# Reading a minibinder's interface, swap by swap

The target is a bacterial DUF4404 family protein: MTQESLRELLARVHERLRDARSIDPQSRDMLVTLMGDIERALGGAAPRREESHAPRLEELAVQFEAEHPTLARALRQLMDALAKAGI

The starting binder is a 90-residue, three-helix design: SRRIARVLERFIEEFLERAEERLRRRGYGSGERARELRDVGDLILIIATYALLRKLRRLEEEGEDSDEAVEEAYDRVLSIALSVFDSVLS

Co-folded model of the target and the binder:
């Protein structure tokens, strides 16, 4: 039921992002794109093209800082740790 | 590939299970704070899953996708994601 659980996860995240006034539309669209890439990969599809969203994730952390400091900290910690691990 | 799909599926299930266990251990239930922390966990999961997907694709592309390399990437990303979630909870 992972695909069903992923859809529930995506629905929750979309609802939160829609209600967050501090998130710019491009950052929201980038997260939706990431979720779409994950969904296609879960179905076994080959990537349609190479995509990198690392610069946009940094901008998202900046946007979260004012109203969602816990999210901003978590996002920065995650990106930093992944980069240091070579991921 | 079907291998990448199975690895991602396992990762998502394991993270969600481990995140809920952490919430329960800390006494979080179904209130507003618990819901907020689950939302943070969901964001961590999405980003970590995407990072793992990209790493696995790079390993495949470079011909370095041994079972050992895939498992190492899985464990490392999972450990990082859970460590970040633990930091949020503390």
């Amino acid at each position: 039921m992972t695909q069903e659980s992923l859809r529930e996860l995506l629905a929750r995240v979309h609802e939160r992002l829609r209600d967050a006034r501090s998130i710019d539309p491009q950052s929201r669209d980038m997260l939706v794109t990431l979720m779409g890439d994950i969904e296609r990969a879960l179905g076994g599809a080959a990537p349609r093209r190479e995509e990198s969203h690392a610069p946009r994730l940094e901008e998202l952390a900046v946007q979260f800082e004012a109203e969602h400091p816990t999210l901003a900290r978590a996002l920065r910690q995650l990106m930093d740790a992944l980069a240091k691990a070579g991921i | 590939s079907r291998r990448i799909a199975r690895v991602l599926e396992r990762f998502i299930e394991e993270f969600l299970e481990r995140a809920e266990e952490r919430l329960r251990r800390r006494g979080y239930g179904s209130g507003e704070r618990a819901r907020e922390l689950r939302d943070v966990g969901d964001l961590i999961l999405i980003i970590a899953t995407y990072a793992l997907l990209r790493k696995l694709r790079r390993l495949e592309e470079e011909g370095e996708d041994s079972d050992e390399a895939v498992e190492e990437a899985y464990d490392r990303v999972l450990s990082i994601a859970l460590s970040v979630f633990d930091s949020v909870l503390s």

The site is a largely hydrophobic face of the target's helices, including L9, V13, L31, I38, L78 and L82, with charged R12 and R16 alongside. Every structure here, and every gain, loss or tie in binding, is computed rather than measured. Each mutant carries swaps in the binder and is compared with the reference, the best design so far.

## Mutant 1: E9R, I46Y

Binder E9 hydrogen-bonds to target T2, and I46 rests against target L9, V13 and M35. With both swaps, predicted binding suffers badly.

The arginine meets target L6, while the tyrosine reaches the backbone of target H14. Binder D39 loses its salt bridge to target R16, perhaps because the bulky ring forces the helices to resettle.

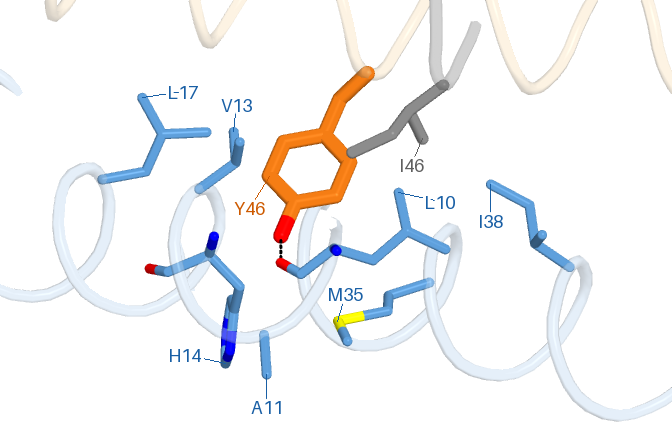
I46Y near target V13, H14 and M35, with the old side chain gray, the new one orange and target residues blue. Only one of the repeated predictions is pictured each time, with dashes for its possible hydrogen bonds; the text follows the consensus of the predictions, so the two can differ.

## Mutant 2: E9A, D42T, S87N

Binder E9 bonds to target T2, D42 forms a salt bridge with target R12, and S87 hydrogen-bonds to target R73 and Q77. Judged against the reference, this mutant's modelled hold is firmer, and all three swaps carry forward.

The alanine nestles against target M1 and L6, the threonine hydrogen-bonds to target R16 and touches L17, and the asparagine makes little contact. Smaller or less charged side chains may suit this greasy surface.

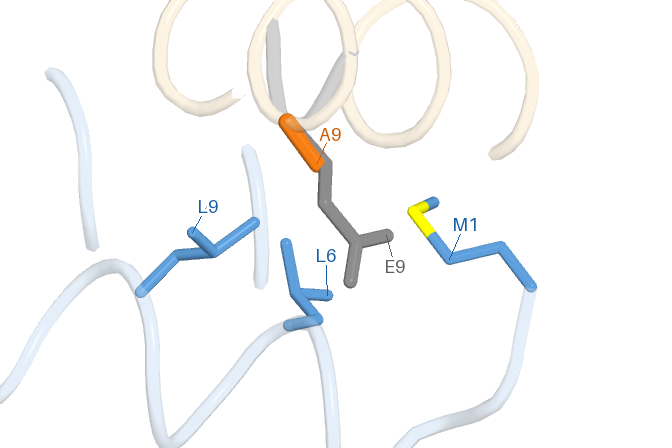
E9A beside target M1, L6 and L9, with the old binder laid onto the new pose.

## Mutant 3: S1T, D39Y

Binder S1 grazes target A41. D39 now hydrogen-bonds to the target's loop, at the R21 backbone and S22. This pair is probably looser than the reference, by prediction.

The threonine remains peripheral. The tyrosine leans on target A20 and I23 without those hydrogen bonds, whose loss is the likely cost.

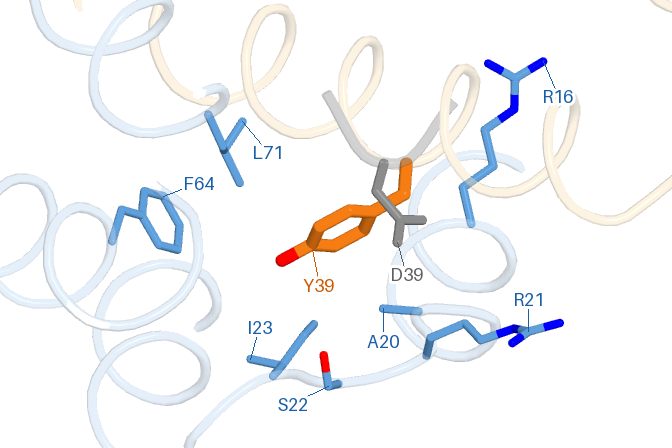
D39Y beside target A20, R21, S22 and I23.

## Mutant 4: E36A, R76H, I80V

Binder E36 brushes target T70, R76 bonds to the backbone of target A85, and I80 sits against target A81 and L82. Think of this trio as a predicted downgrade.

The histidine loses the backbone bond, the alanine only skims target S22, and the valine keeps the same partners with less bulk. Binder L43 also leaves target L71, so several small losses may add up.

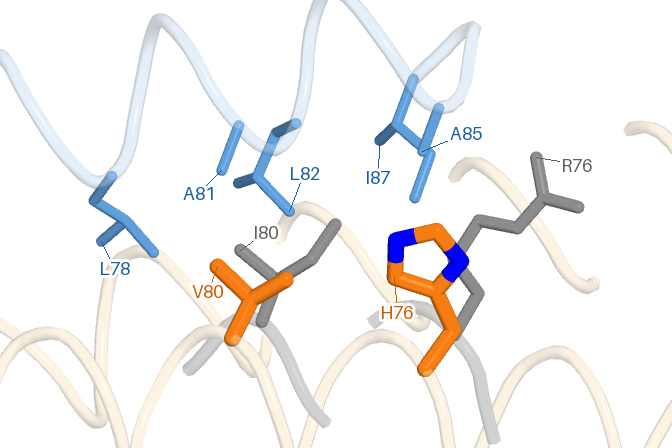
I80V and R76H near target A81, L82 and A85.

## Mutant 5: A5V, R35E

Binder A5 touches target L42, and R35 lies close to the similarly charged target R21. With these swaps, computed affinity rises, and the mutant becomes the reference.

The valine adds target T2, Q3 and L6 to its neighbours, while the glutamate finds no lasting partner in this model. Fuller packing, relief of charge repulsion or both could explain the gain.

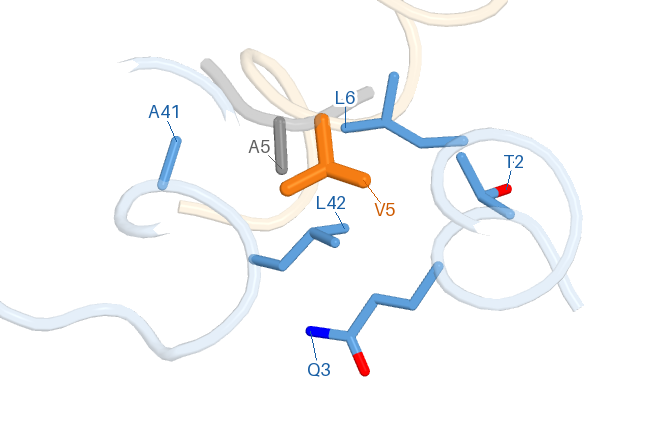
A5V among target T2, Q3, L6 and L42.

## Mutant 6: E13W, Y50F, R76L

Binder E13 touches target L9, and R76 touches target A85 and I87. Y50 lies against target L34, D37 and I38 and hydrogen-bonds to H53. Predicted engagement likely remains steady, and the reference stays.

Each new side chain keeps its predecessor's neighbours. Phenylalanine cannot make the H53 bond, suggesting that the hydroxyl is dispensable, unless other changes compensate.

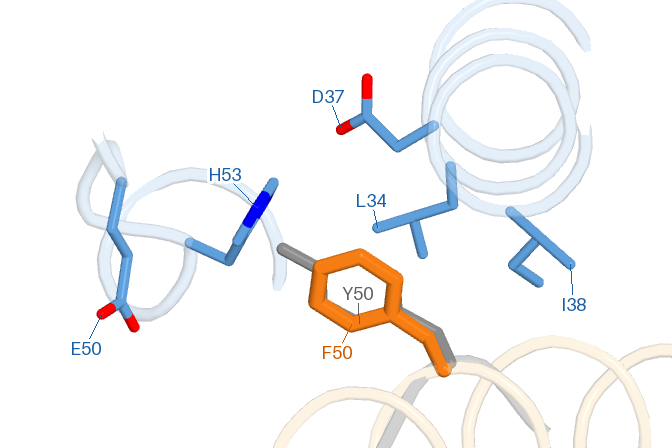
Y50F beside target L34, D37, I38 and H53.

## Mutant 7: E36P, R76L

Binder E36 skims target S22, T70 and L71, while R76 rests on target A85 and I87. Here, predicted binding suffers.

The leucine keeps both neighbours and was tolerated in mutant 6, so suspicion falls on the proline. It may distort helix 2, since binder L43 and V47's forerunner, I47, both lose hydrophobic contacts.

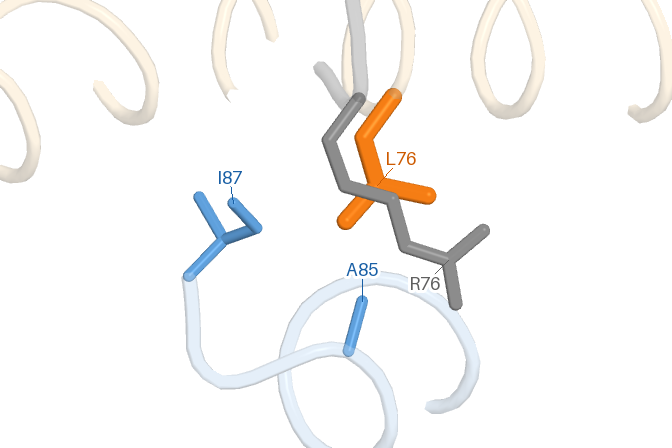
R76L beside target A85 and I87.

## Mutant 8: G41S, I80Q

Binder G41 is just within reach of target R16, and I80 covers target A81 and L82. Against the reference, the modelled hold is looser.

The serine gains a hydrogen bond to target R16, but the glutamine loses target L82. A polar amide is probably a poor substitute for isoleucine on this nonpolar patch.

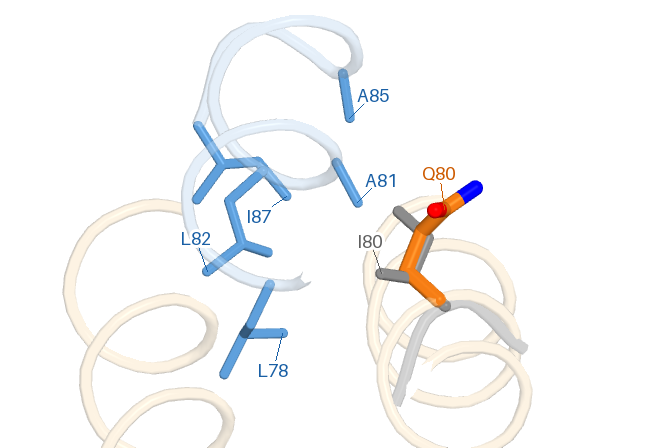
I80Q near target L78, A81 and L82.

## Mutant 9: I46Y, A51Y

Binder I46 sits among target V13, L31, L34 and M35, and A51 faces target L82. The prediction flags this pair as probably far looser than the reference.

Binder Y46 reaches target L10 and I38 and bonds to the target's backbone, while Y51 adds target L57 and I87. Contacts slip elsewhere, including binder D39's with target A20, so the rings may crowd the core. New contacts need not mean a better fit.

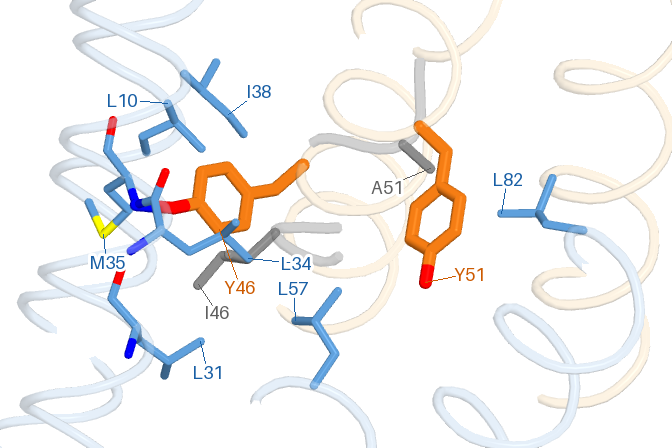
I46Y and A51Y among target L34, M35, L57 and L82.

## Mutant 10: A9I, D39W, R58I

Binder A9 touches target L6, D39 bonds to the target's R21–S22 stretch, and R58 grazes target G86 and I87. Think of these swaps as a large predicted downgrade.

The tryptophan spreads over target R16, L17, A20 and I23 but gives up the loop hydrogen bonds. Binder I58 makes no stable contact. Binder I9 adds target M1, yet may nudge helix 1 away, since binder V5 loses target Q3 and L6.

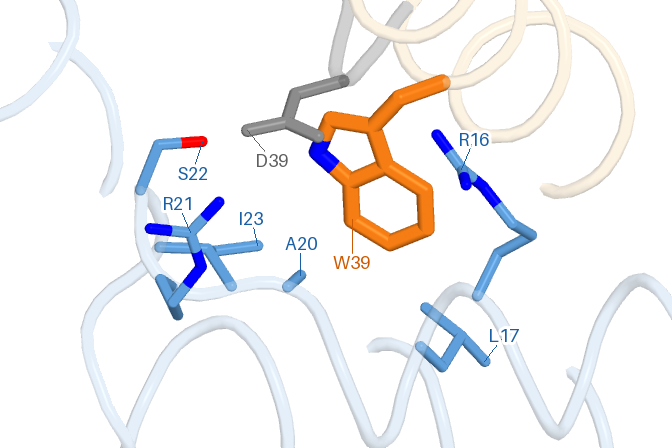
D39W beside target R16, L17, A20 and I23.

## Mutant 11: L8R, A51V, R76K

Binder L8 touches target L6, A51 touches target L82, and R76 touches target A85 and I87. With these swaps, computed affinity falls sharply.

The arginine turns toward target A41 and L42, and binder V5 loses target Q3 and L6. The valine adds target I87, which becomes the lysine's only partner. A charge in helix 1's hydrophobic face, or crowding at binder position 51, could be responsible.

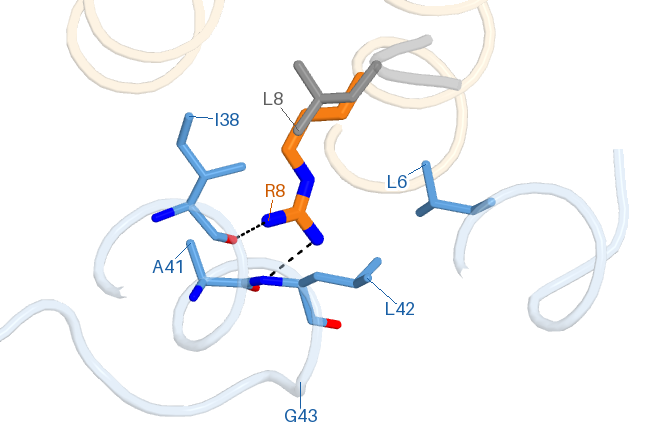
L8R near target L6, A41 and L42.

## Mutant 12: R33M, T42G, L43P

Binder R33 brushes target T70, T42 hydrogen-bonds to target R16, and L43 fits among target L31, F64 and L71. Predicted engagement likely fades a great deal.

The binder shifts on the target. The methionine and glycine find no partners, and the proline loses target L31. Adjacent glycine and proline, both poor helix formers, probably unsettle the central helix.

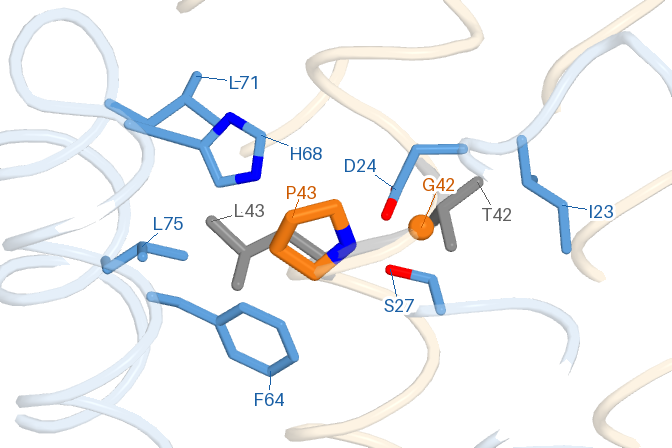
L43P and T42G near target F64, L71 and L75, with the old binder laid onto the new pose.

## Mutant 13: I12S, L45F, R57T

Binder I12 lies against target L9 and L10, L45 against target V13, and R57 against target P47. With this trio, predicted binding suffers.

The phenylalanine adds target L10 and the threonine keeps target P47, but the serine hardly reaches the target. Removing helix 1's hydrophobic isoleucine is a plausible cause.

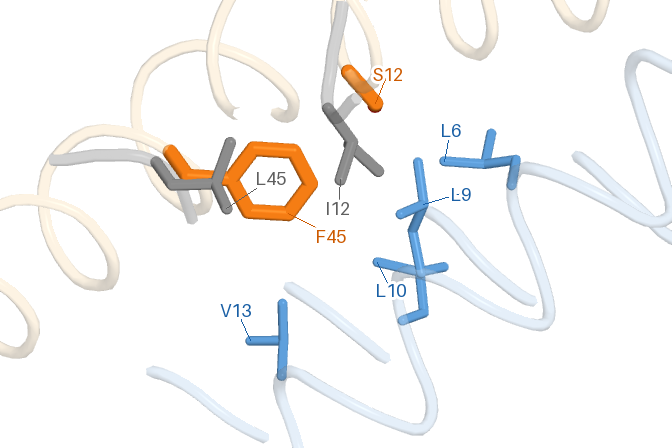
I12S and L45F beside target L6, L9, L10 and V13.

## Mutant 14: L16M, E20D, I47V

Binder L16 touches target R16, which E20 only grazes. Binder I47 sits among target L31, L57 and L78. Judged against the reference, the modelled hold is firmer, and all three swaps are kept.

The methionine stretches along target R12, V13 and R16, and the aspartate forms a salt bridge with that same R16. The valine trades target L31 for L75. Together these seem to outweigh the hydrogen bonds that binder R38 and T42 lose to target R16.

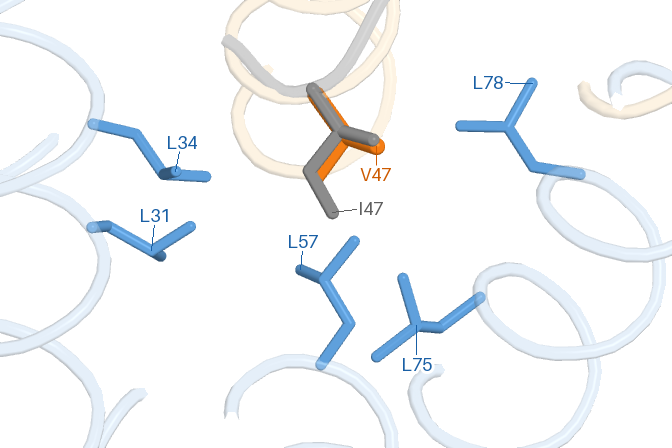
I47V among target L31, L57, L75 and L78.

## Mutant 15: R33Q, V84W, V88Q

Binder R33 skims target T70, V84 touches target A74, Q77 and L78, and V88 touches target A74. The prediction flags this set as probably much looser than the reference.

The tryptophan loses target A74, binder Q88 only brushes it, and binder Q33 makes no lasting contact. Compact nonpolar side chains likely fit this target helix better.

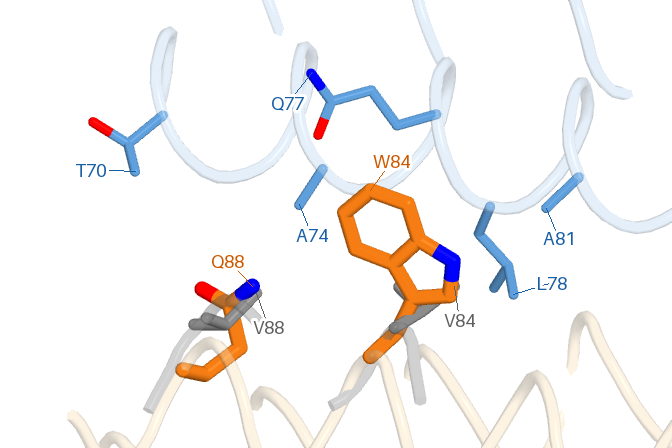
V84W and V88Q near target A74, Q77 and L78.

## Mutant 16: L43K, V47I, A48K

Binder L43 touches target L31, F64 and L71, V47 touches target L57, L75 and L78, and A48 grazes target L78. Think of this combination as a severe predicted downgrade.

The complex cannot be modelled reliably, so no new contacts can be read. Isoleucine occupied binder position 47 in earlier references, making the lysines the likelier problem: they bring charge to a hydrophobic core.

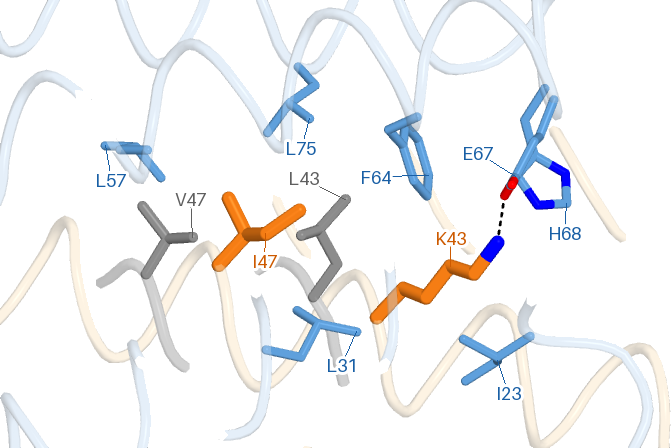
L43K and V47I near target L31, L57, F64 and L75.

## Mutant 17: F11L, D20R, E36R

Binder F11 has no regular target partner, D20 pairs with target R16, and E36 now rests on target T70 and L71. With these swaps, computed affinity falls.

The leucine also stays clear of the target. Binder R20 forfeits the salt bridge, and R36 merely skims target S22. Replacing acids with arginines probably suits this arginine-rich edge poorly.

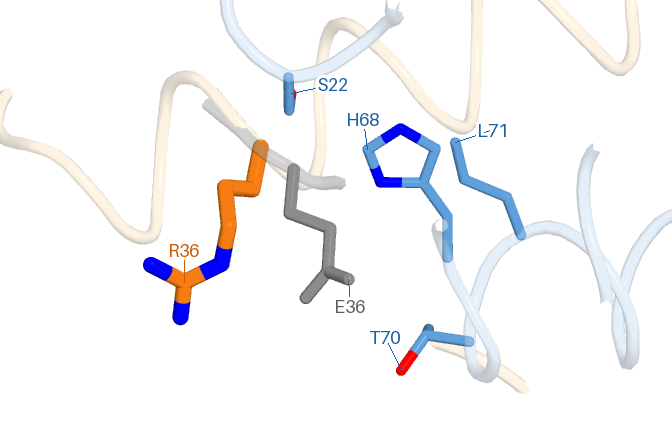
E36R near target S22, T70 and L71.

## Mutant 18: D39P, Y50L, R57A

Binder D39 bonds to the target's R21–S22 stretch, Y50 spans target L34, D37, I38 and H53, and R57 touches target P47. Predicted engagement likely fades.

The proline loses the loop hydrogen bonds, the leucine keeps only target I38 and H53, and the alanine loses contact. Any of these losses could contribute.

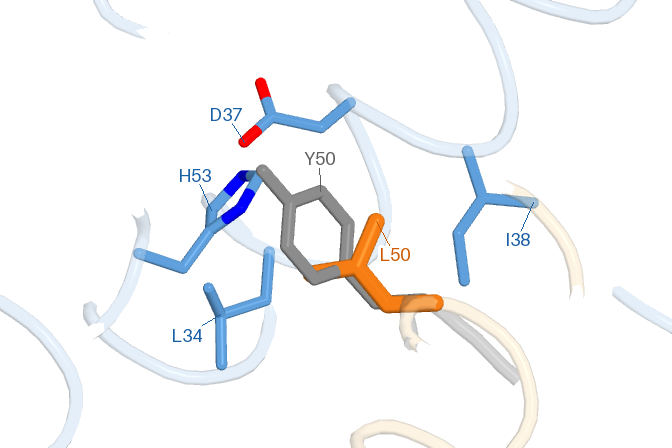
Y50L beside target L34, D37, I38 and H53.

## Mutant 19: R6Y, T49F, R57V

Binder R6 has no consistent partner here, T49 touches target I38, and R57 touches target P47. With these swaps, predicted binding suffers.

The tyrosine finds target M1 and the phenylalanine adds target L6 and L10, while the valine loses target P47. Binder V5, Y50 and V88 each shed a contact, but the contacts reveal no single cause.

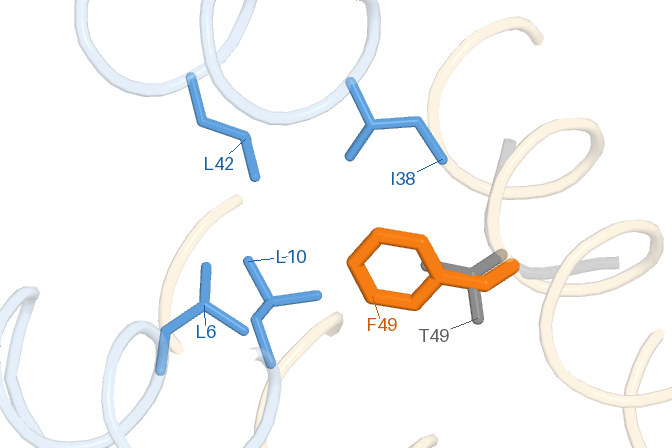
T49F among target L6, L10, I38 and L42.

## What this target wants

The best design is mutant 14, predicted to bind far better than the start. It carries A5V, E9A, L16M, E20D, R35E, D42T, I47V and S87N: SRRIVRVLARFIEEFMERADERLRRRGYGSGERAEELRDVGTLILIVATYALLRKLRRLEEEGEDSDEAVEEAYDRVLSIALSVFDNVLS

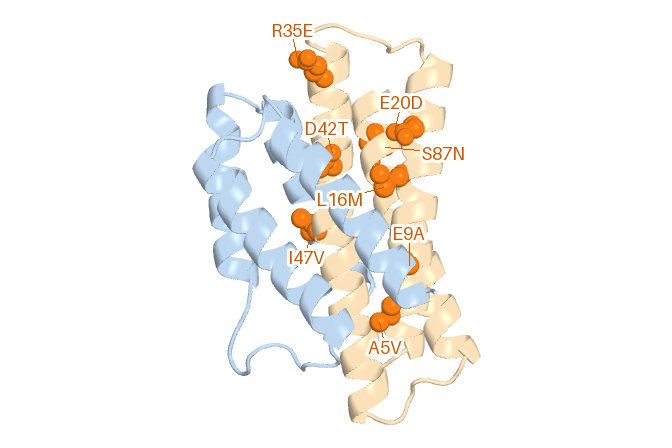
The final complex, with the target pale blue, the binder pale orange and side chains that differ from the start as orange spheres.

Swaps always came in groups, so preferences at single positions are inferences. The predictions favor a snug hydrophobic core on binder helix 2: aliphatic L43, I46 and V47, small A51, and an aromatic ring at position 50. Binder V5, L8, small A9, I12 and M16 cover the target's first helix, while I80, V84 and V88 cover the target from A74 to L82.

At the rim, the predictions favor acids. In the final model, binder D20 and E35 pair with target R16 and R21, D39 hydrogen-bonds to the target's R21–S22 stretch, and E36 rests by target T70 and L71. Every mutant that replaces binder E36, D39 or R57 is predicted to bind more weakly.

The predictions disfavor large rings at binder positions 39, 46, 51 and 84, charged or polar replacements within the hydrophobic face, and proline in helix 2.